# Nanobody design against a DUF4911 protein

The target was a DUF4911 domain-containing protein from Bdellovibrionota, and the sequence used may represent a single domain of it. The binding site centred on a helix with exposed aromatic side chains, flanked by a strand and a second helix.

Target sequence: MSATDYKTQLWHLVLRAPKEESAFIYFQLESNEGLAFYSTLDSSLNAEYRDIELHSPISLKPEVEQFLSYLESKISLERIVDEVIEDTAHIKGHQN

Starting nanobody: QVQLQESGGGLVQAGGSLRLSCAASGRTSSIELMGWFRQAPGKEREFVAAVSSSGGKTYNADSVKGRFTISRDNAKNTVSLQMNSLKPEDTAVYYCAALIASSSTGEPSAYWGQGTQVTVSS

This is the structural model for those sequences.
């Protein structure tokens, strides 16, 4: 199967952290380029917390686990979404 | 845009001390976090320490906890890393980094300095 095969799985995470600690998470994500795609969810922008969404290829799961363990050792962090999704689930609909 | 200038690197004997400085210029009002990473030859870049823009929150890697102290002078947009009890394992190029958070919904951006060499002789 090619690297672009539609069966590639993604680890979908949403990490919740206190607002004042979210910059540290971003700092660590920026220094680990290629580990995951990430963004802040709009719904948390007016909260005392920030929700940071990550998508990472499942092949990188060991590296992401190590990264998360490090973060959890340094800051208060919750995984409010933790699921594996099929990469093709977002493409399979063939919608406009 | 933000530009970062490191200074203070050099050669020091094990057990000694050194102080690194990093001055930020440009659009510095948007900086949320500044800090230091290091990279030894053949190794991955490693987080060292960081301090929030307010100066009230600091982070340290376990390997340097108790030995390195990061501080920030917001009036000069400068962050400093006081390195005490230096070990040969601390030998690396030290990079200053700053995180610019966009307004409410944008992706954060990191800016990096050119690096300054710290060499700790045994």
């Amino acid at each position: 199967m090619s690297a672009t095969d539609y069966k590639t799985q993604l680890w979908h995470l949403v990490l919740r952290a206190p607002k004042e600690e979210s910059a540290f998470i971003y700092f660590q994500l920026e220094s680990n380029e290629g580990l995951a795609f990430y963004s802040t969810l709009d719904s948390s922008l007016n909260a005392e917390y920030r929700d940071i969404e990550l998508h990472s290829p499942i092949s990188l799961k060991p590296e992401v686990e190590q990264f998360l363990s490090y973060l959890e050792s340094k800051i208060s962090l919750e995984r409010i979404v933790d699921e594996v999704i099929e990469d093709t689930a977002h493409i399979k609909g063939h919608q406009n | 845009q933000v530009q970062l200038q490191e200074s203070g690197g050099g050669l020091v004997q094990a057990g000694g001390s050194l102080r690194l400085s990093c001055a930020a210029s440009g659009r510095t009002s948007s900086i949320e976090l500044m800090g230091w990473f290091r990279q030894a030859p053949g190794k991955e870049r490693e987080f060292v320490a960081a301090v929030s823009s307010s100066g009230g929150k600091t982070y340290n890697a376990d390997s340097v906890k108790g030995r390195f102290t990061i501080s920030r002078d917001n009036a000069k947009n400068t962050v400093s890393l006081q390195m005490n009890s230096l070990k040969p394992e601390d030998t690396a190029v030290y990079y200053c980094a700053a995180l610019i958070a966009s307004s409410s919904t944008g992706e954060p951006s990191a800016y990096w300095g050119q690096g300054t060499q710290v060499t700790v002789s045994s």

Residues are numbered sequentially along each chain, not by an antibody scheme. All structures and binding effects described here were computed rather than measured.

At the start, the nanobody surrounded the target's Phe27 with Leu33, Phe37, Phe47, Ala50, Ala97 and Leu99. Its Asn60 and Asp62 engaged the target's Lys74. Each round mutated the working design, meaning the best so far, and was compared with it.

## CDR2 and the target's Phe24

Round 1 changed tyrosine 59 to isoleucine and proline 108 to asparagine. The variant was expected to be a much weaker binder. Tyr59 had rested against the target's Phe24, and Pro108 against its Tyr26. Without them the nanobody could not be placed reliably, and the two effects could not be separated.

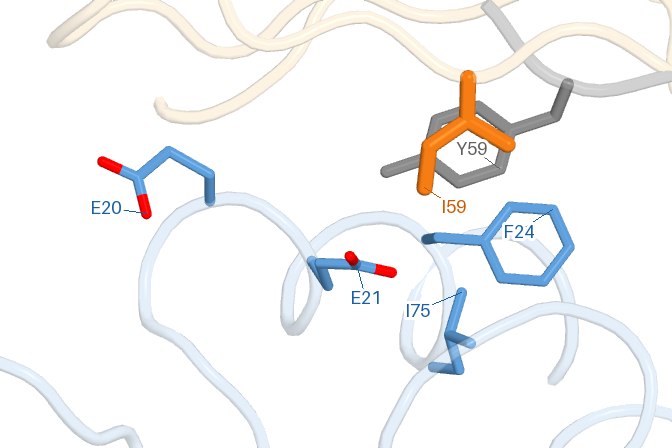
Tyrosine 59 to isoleucine near the target's Glu21, Phe24 and Ile75, with the old side chain gray, the new one orange and target residues blue. Here and below, any dashes link polar atoms that lie close in one sampled model; the description keeps to bonds found in a majority of the models.

In round 2, tyrosine 59 to leucine was tried alone, and computed binding went down sharply. No dependable binding arrangement emerged. Leucine is hydrophobic but lacks tyrosine's flat ring and hydroxyl, so a greasy side chain was apparently not enough beside the target's Phe24.

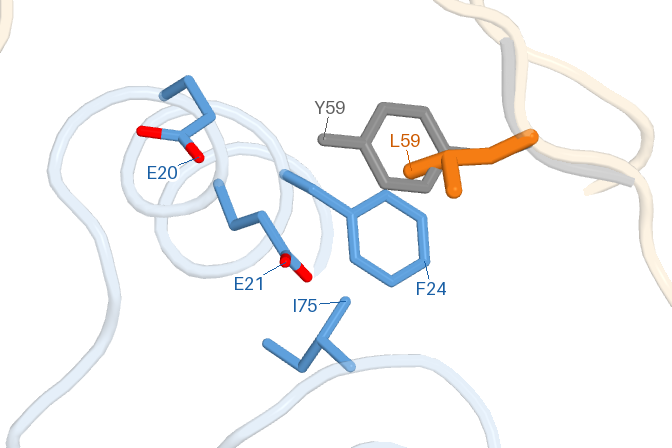
Tyrosine 59 to leucine, overlaid on the earlier design's pose, near the target's Glu21, Phe24 and Ile75.

Round 3, tyrosine 59 to aspartate, was expected to reduce affinity greatly. The placement was again uncertain. Aspartate probably offered little to the target's Phe24 while bringing negative charge near its Glu20 and Glu21.

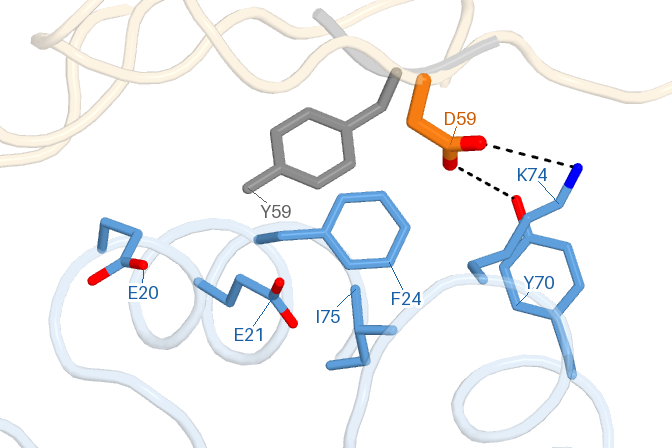
Tyrosine 59 to aspartate near the target's Glu20, Glu21, Phe24 and Lys74.

## The CDR3 loop and the pocket around Phe27

Round 4 changed serine 104 to threonine and left computed binding about the same. Serine had no consistent partner, and threonine only grazed the target's Leu45. Elsewhere, the nanobody's Lys65 came near the similarly charged target Lys74. The starting sequence remained the working design.

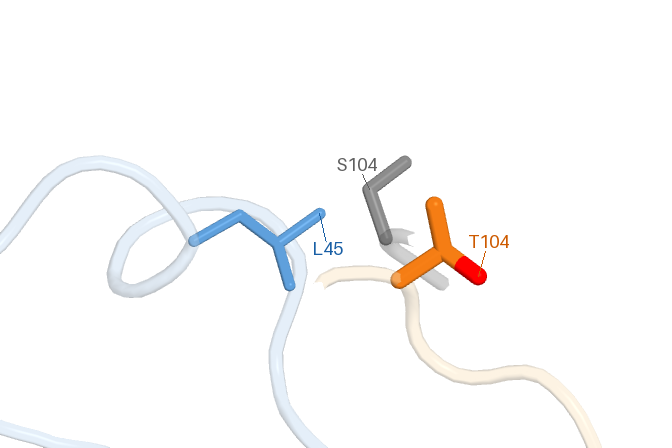
Serine 104 to threonine beside the target's Leu45.

Round 5 combined leucine 33 to methionine with threonine 105 to glycine, and the result was expected to be a stronger binder. Met33 kept leucine's contacts with the target's Ala23 and Phe27 and also reached Phe24, as a longer, flexible side chain can. Position 105 stayed peripheral, brushing the target's Leu45 and Arg50 instead of Asp42 and Leu45. Fuller packing was a plausible explanation, although neither mutation was tested alone. Both entered the working design.

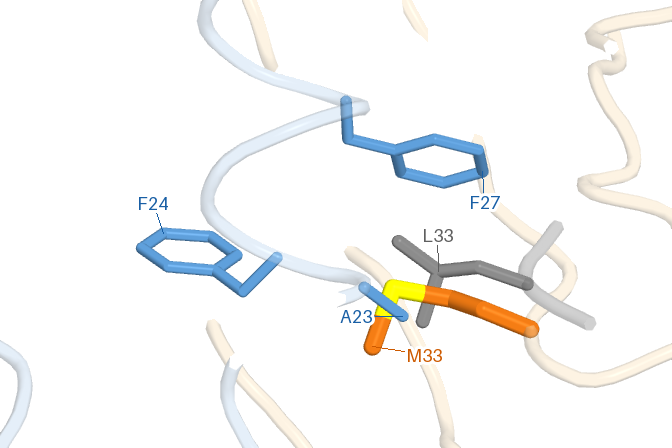
Leucine 33 to methionine among the target's Ala23, Phe24 and Phe27.

With tyrosine 59 to methionine and proline 108 to methionine in round 6, computed binding fell steeply. The rings that had met the target's Phe24 and Tyr26 were both replaced by flexible chains, and the model found no convincing complex.

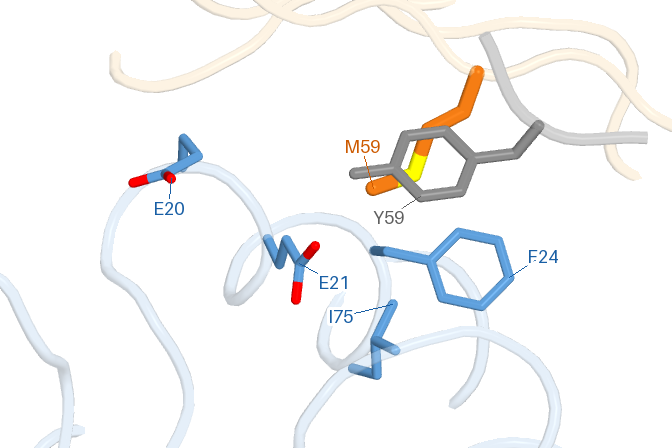
Tyrosine 59 to methionine near the target's Glu21, Phe24 and Ile75.

Round 7 took methionine 33 to tryptophan, which was expected to make a far weaker binder. No reliable placement remained. The rigid double ring was probably too bulky for the space methionine had filled among the target's Ala23, Phe24 and Phe27.

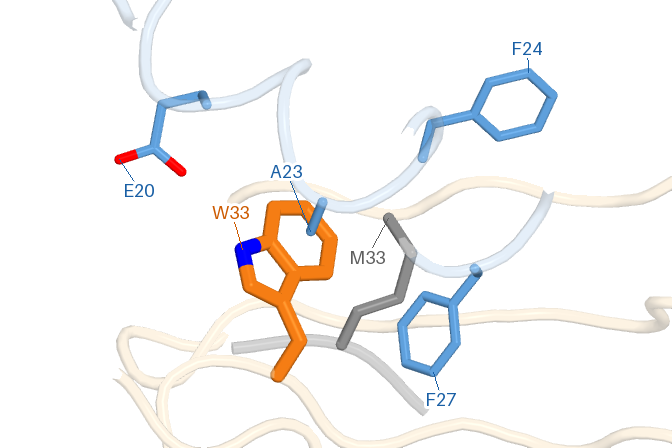
Methionine 33 to tryptophan near the target's Ala23, Phe24 and Phe27.

Proline 108 to histidine, in round 8, was expected to enhance affinity. Like proline, histidine lay against the target's Tyr26, but its aromatic ring may have suited that partner better. The nanobody's Trp112 also gained contact with the target's Ser31, while its Glu107 left the target's Ser39, suggesting that the loop had resettled. His108 was carried forward.

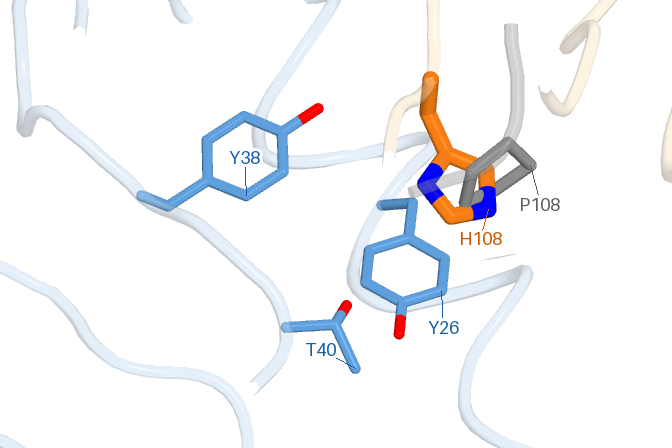
Proline 108 to histidine near the target's Tyr26, Tyr38 and Thr40.

In round 9, serine 109 to arginine made little difference to computed binding. Both side chains only skimmed the target's Glu30, and arginine formed no salt bridge with it. A hydrogen bond appeared between the nanobody's Tyr59 and the target's Glu21, but the working design stood.

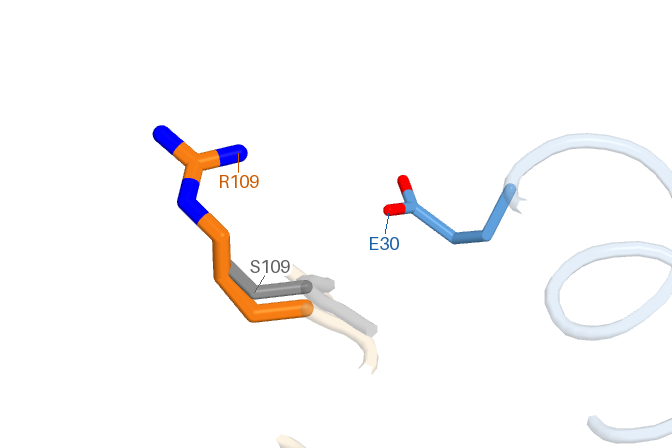
Serine 109 to arginine beside the target's Glu30.

Round 10 paired methionine 33 to alanine with alanine 110 to asparagine, and computed binding went down. Ala33 lost the target's Phe24 and scarcely reached Ala23 and Phe27. Asn110 added the target's Phe27 to the existing Glu30 contact, while the nanobody's Trp112 came away from Ser31. A gap left by the small alanine was a likely cause, though asparagine may have contributed.

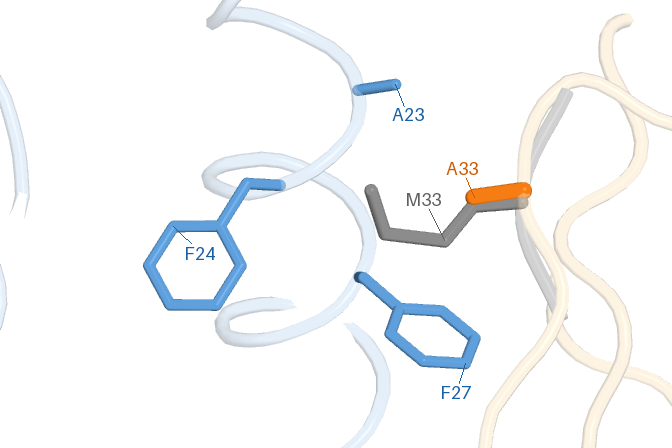
Methionine 33 to alanine near the target's Ala23, Phe24 and Phe27.

Round 11 introduced tyrosine 59 to arginine and leucine 99 to tyrosine, a pair expected to reduce affinity severely. The nanobody had no trustworthy placement. Leu99 had fitted among the target's Ala23, Tyr26 and Phe27, where tyrosine may have been crowded, but losing Tyr59 could have been sufficient by itself.

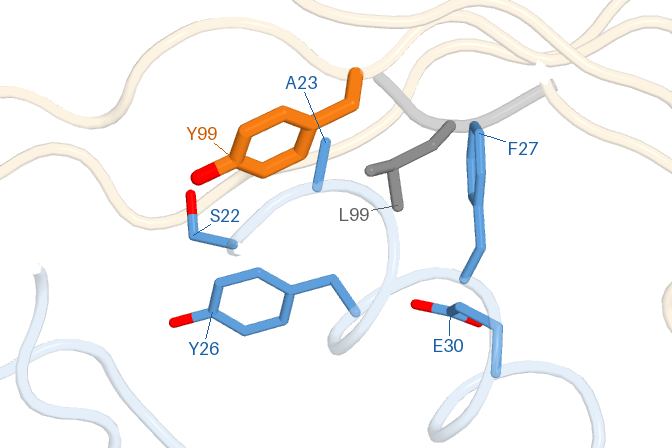
Leucine 99 to tyrosine near the target's Ala23, Tyr26, Phe27 and Glu30.

After serine 109 to alanine in round 12, computed binding was essentially unchanged. Alanine touched the target's Glu30 as lightly as serine and arginine had, suggesting that this side chain contributed little. Ser109 stayed.

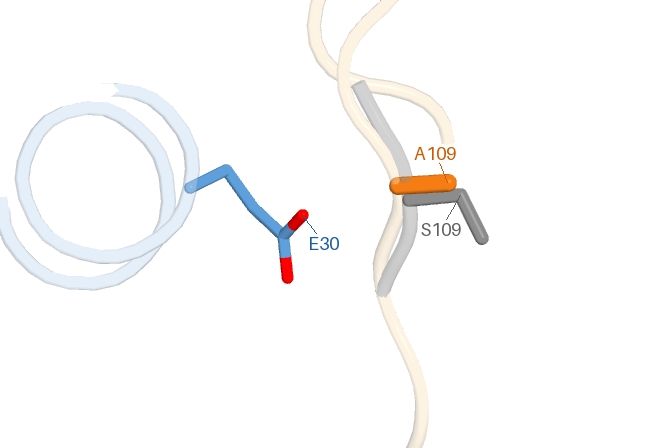
Serine 109 to alanine beside the target's Glu30.

## The acidic borders and the central helix

Round 13 changed glutamate 32 to leucine and tyrosine 59 to phenylalanine. This variant was expected to be a much weaker binder. Leu32 lost glutamate's faint contacts with the target's Ala23 and Tyr26, and the nanobody's Trp112 left Ser31. Phe59, however, still met the target's Phe24 and also touched Glu21 and Ile75, so the contacts did not readily explain so large a drop. Tyrosine's hydroxyl may have mattered, but this pairing could not establish that.

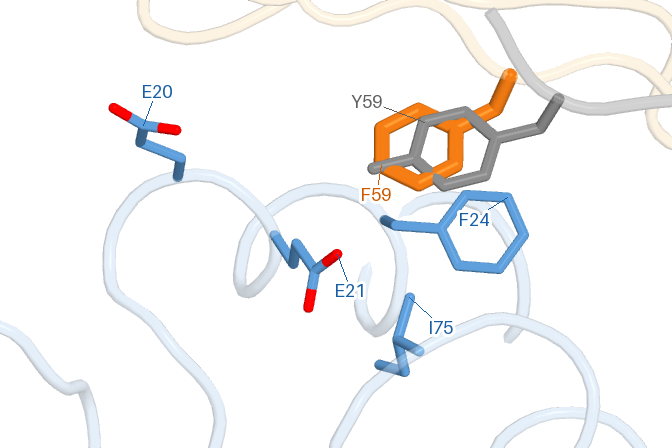
Tyrosine 59 to phenylalanine near the target's Glu21, Phe24 and Ile75.

In round 14, lysine 57 to leucine and glycine 106 to arginine were made together, and computed binding went up. Position 57 traded a salt bridge with the target's Glu21 for packing against Glu20. Gly106 had hardly reached the target's Thr40 and Leu45, whereas Arg106 lay against Asp42, formed a salt bridge with it, and made a backbone-to-backbone hydrogen bond with Thr40. The nanobody's Ala110 also gained a backbone hydrogen bond to the target's Glu30. Firmer anchoring of CDR3 may have explained the gain, though the mutations were not separated. Both joined the working design.

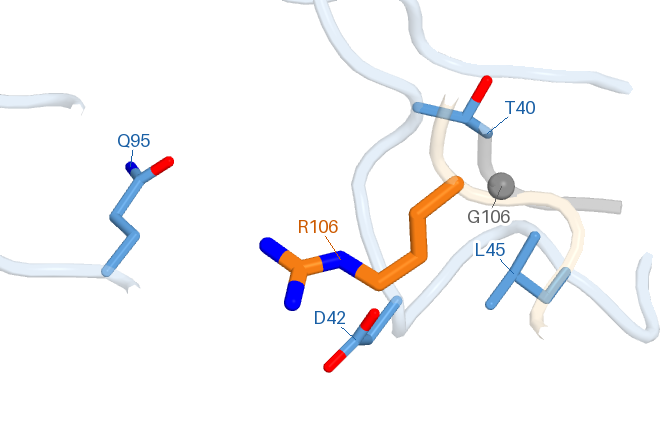
Glycine 106 to arginine near the target's Thr40, Asp42 and Leu45.

Glycine 35 to phenylalanine and alanine 110 to phenylalanine, in round 15, were expected to reduce affinity greatly. Both rings pressed against the target's Phe27, which Gly35 had only brushed, and position 110 lost its hydrogen bond to Glu30. The nanobody's Met33 lost Phe27, while its Phe37 and Arg45 both lost the target's Ser31. New contacts from Leu57 to the target's Glu21 and from Arg106 to its Ser39 did not compensate. The added bulk probably disrupted an already filled pocket.

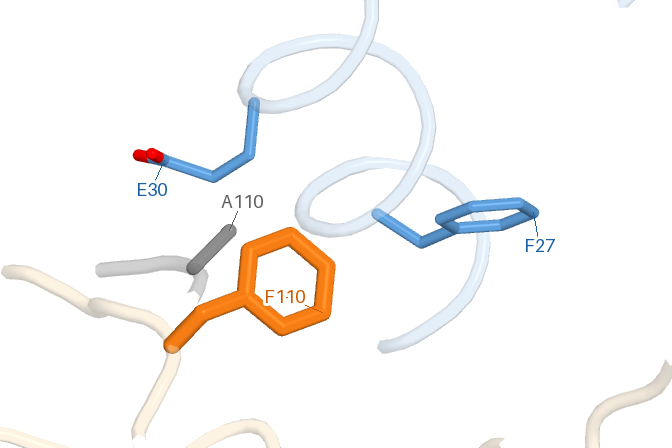
Alanine 110 to phenylalanine beside the target's Phe27 and Glu30.

Round 16 combined glutamate 32 to leucine with serine 52 to threonine, and computed binding held roughly steady. Leu32 kept only a light touch on the target's Ala23, and Thr52 grazed Glu20 where serine had no regular partner. Neither was kept. The apparent tolerance of Leu32 pointed toward Phe59 as the cause of the drop in round 13, although the working design had since changed.

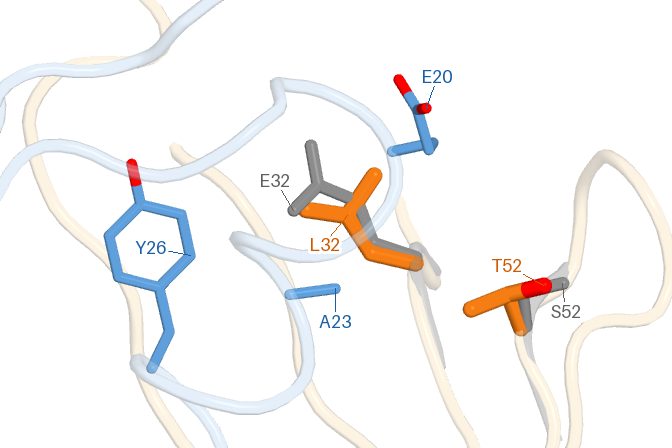
Glutamate 32 to leucine and serine 52 to threonine near the target's Glu20, Ala23 and Tyr26.

Round 17 made tyrosine 59 to asparagine and leucine 99 to asparagine, giving what was expected to be a far weaker binder. Asn59 retained the target's Phe24 but lost Ile75, which Tyr59 had by then reached. Asn99 retained Tyr26 and Phe27 but lost Ala23. The nanobody's Ala110 gave up its hydrogen bond, while its Phe47 and Leu57 picked up the target's Tyr70 and Glu21, respectively. Small polar amides probably covered this hydrophobic surface poorly.

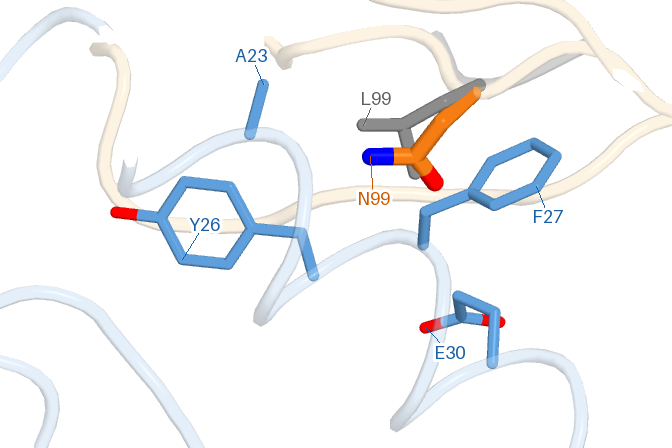
Leucine 99 to asparagine near the target's Ala23, Tyr26, Phe27 and Glu30.

In round 18, glutamate 32 to leucine with alanine 110 to leucine was expected to leave affinity about the same. Leu32 again stayed marginal. Leu110 touched the target's Phe27, Glu30 and Ser31 but lacked alanine's backbone hydrogen bond, and the nanobody's Leu57 reached the target's Glu21. Extra packing may have offset the lost bond, so position 110 could evidently accept some bulk. The working design was retained.

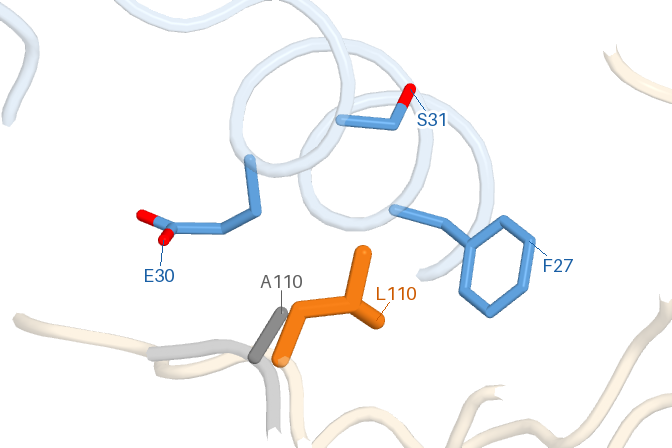
Alanine 110 to leucine near the target's Phe27, Glu30 and Ser31.

Round 19 tested serine 52 to threonine alone, with no appreciable change in computed binding. The added methyl group brought only a glancing contact with the target's Glu20, and the mutation was not kept.

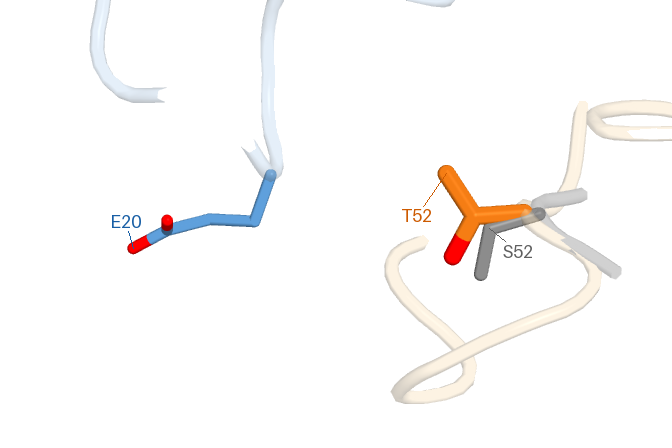
Serine 52 to threonine beside the target's Glu20.

## What this target wants from a binder

The best design came from round 14 and carried Met33, Leu57, Gly105, Arg106 and His108. It was expected to be a much stronger binder than the starting nanobody, although its modelled interface was only moderately certain.

Final nanobody: QVQLQESGGGLVQAGGSLRLSCAASGRTSSIEMMGWFRQAPGKEREFVAAVSSSGGLTYNADSVKGRFTISRDNAKNTVSLQMNSLKPEDTAVYYCAALIASSSGREHSAYWGQGTQVTVSS

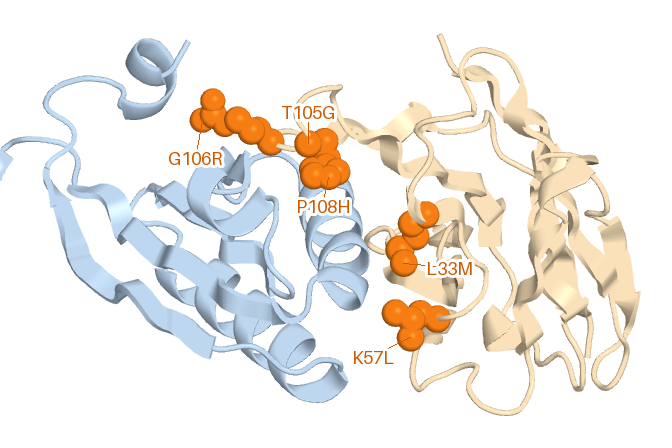
The final complex, with the target pale blue, the nanobody pale orange and side chains that differ from the start shown as orange spheres.

The predictions favored a snug hydrophobic pocket around the target's Phe24 and Phe27. The nanobody supplied it with Phe37, Phe47, Ala50, Ala97, Leu99 and a medium-sized side chain at 33, where methionine featured in the best design. Tyrosine was strongly favored at 59, against the target's Phe24 and Ile75: every variant lacking it had much lower computed binding.

Around that core, the predictions favored histidine at 108 against the target's Tyr26 and, as a pair, Leu57 beside its Glu20 and Arg106 bridging to its Asp42. Other polar links ran from the nanobody's Asn60 and Asp62 to the target's Lys74, from Ala110 to Glu30, and from Arg45 to Ser31. The substitutions tried at nanobody positions 52, 104 and 109, and apparently at 32, mattered little.

The clearest things to avoid were replacing Tyr59 and putting tryptophan at 33. Paired mutations also argued, less directly, against alanine at 33, tyrosine or asparagine at 99, and phenylalanines at both 35 and 110. Overall, the predictions favored filling the aromatic core without crowding it and securing its edges with polar contacts.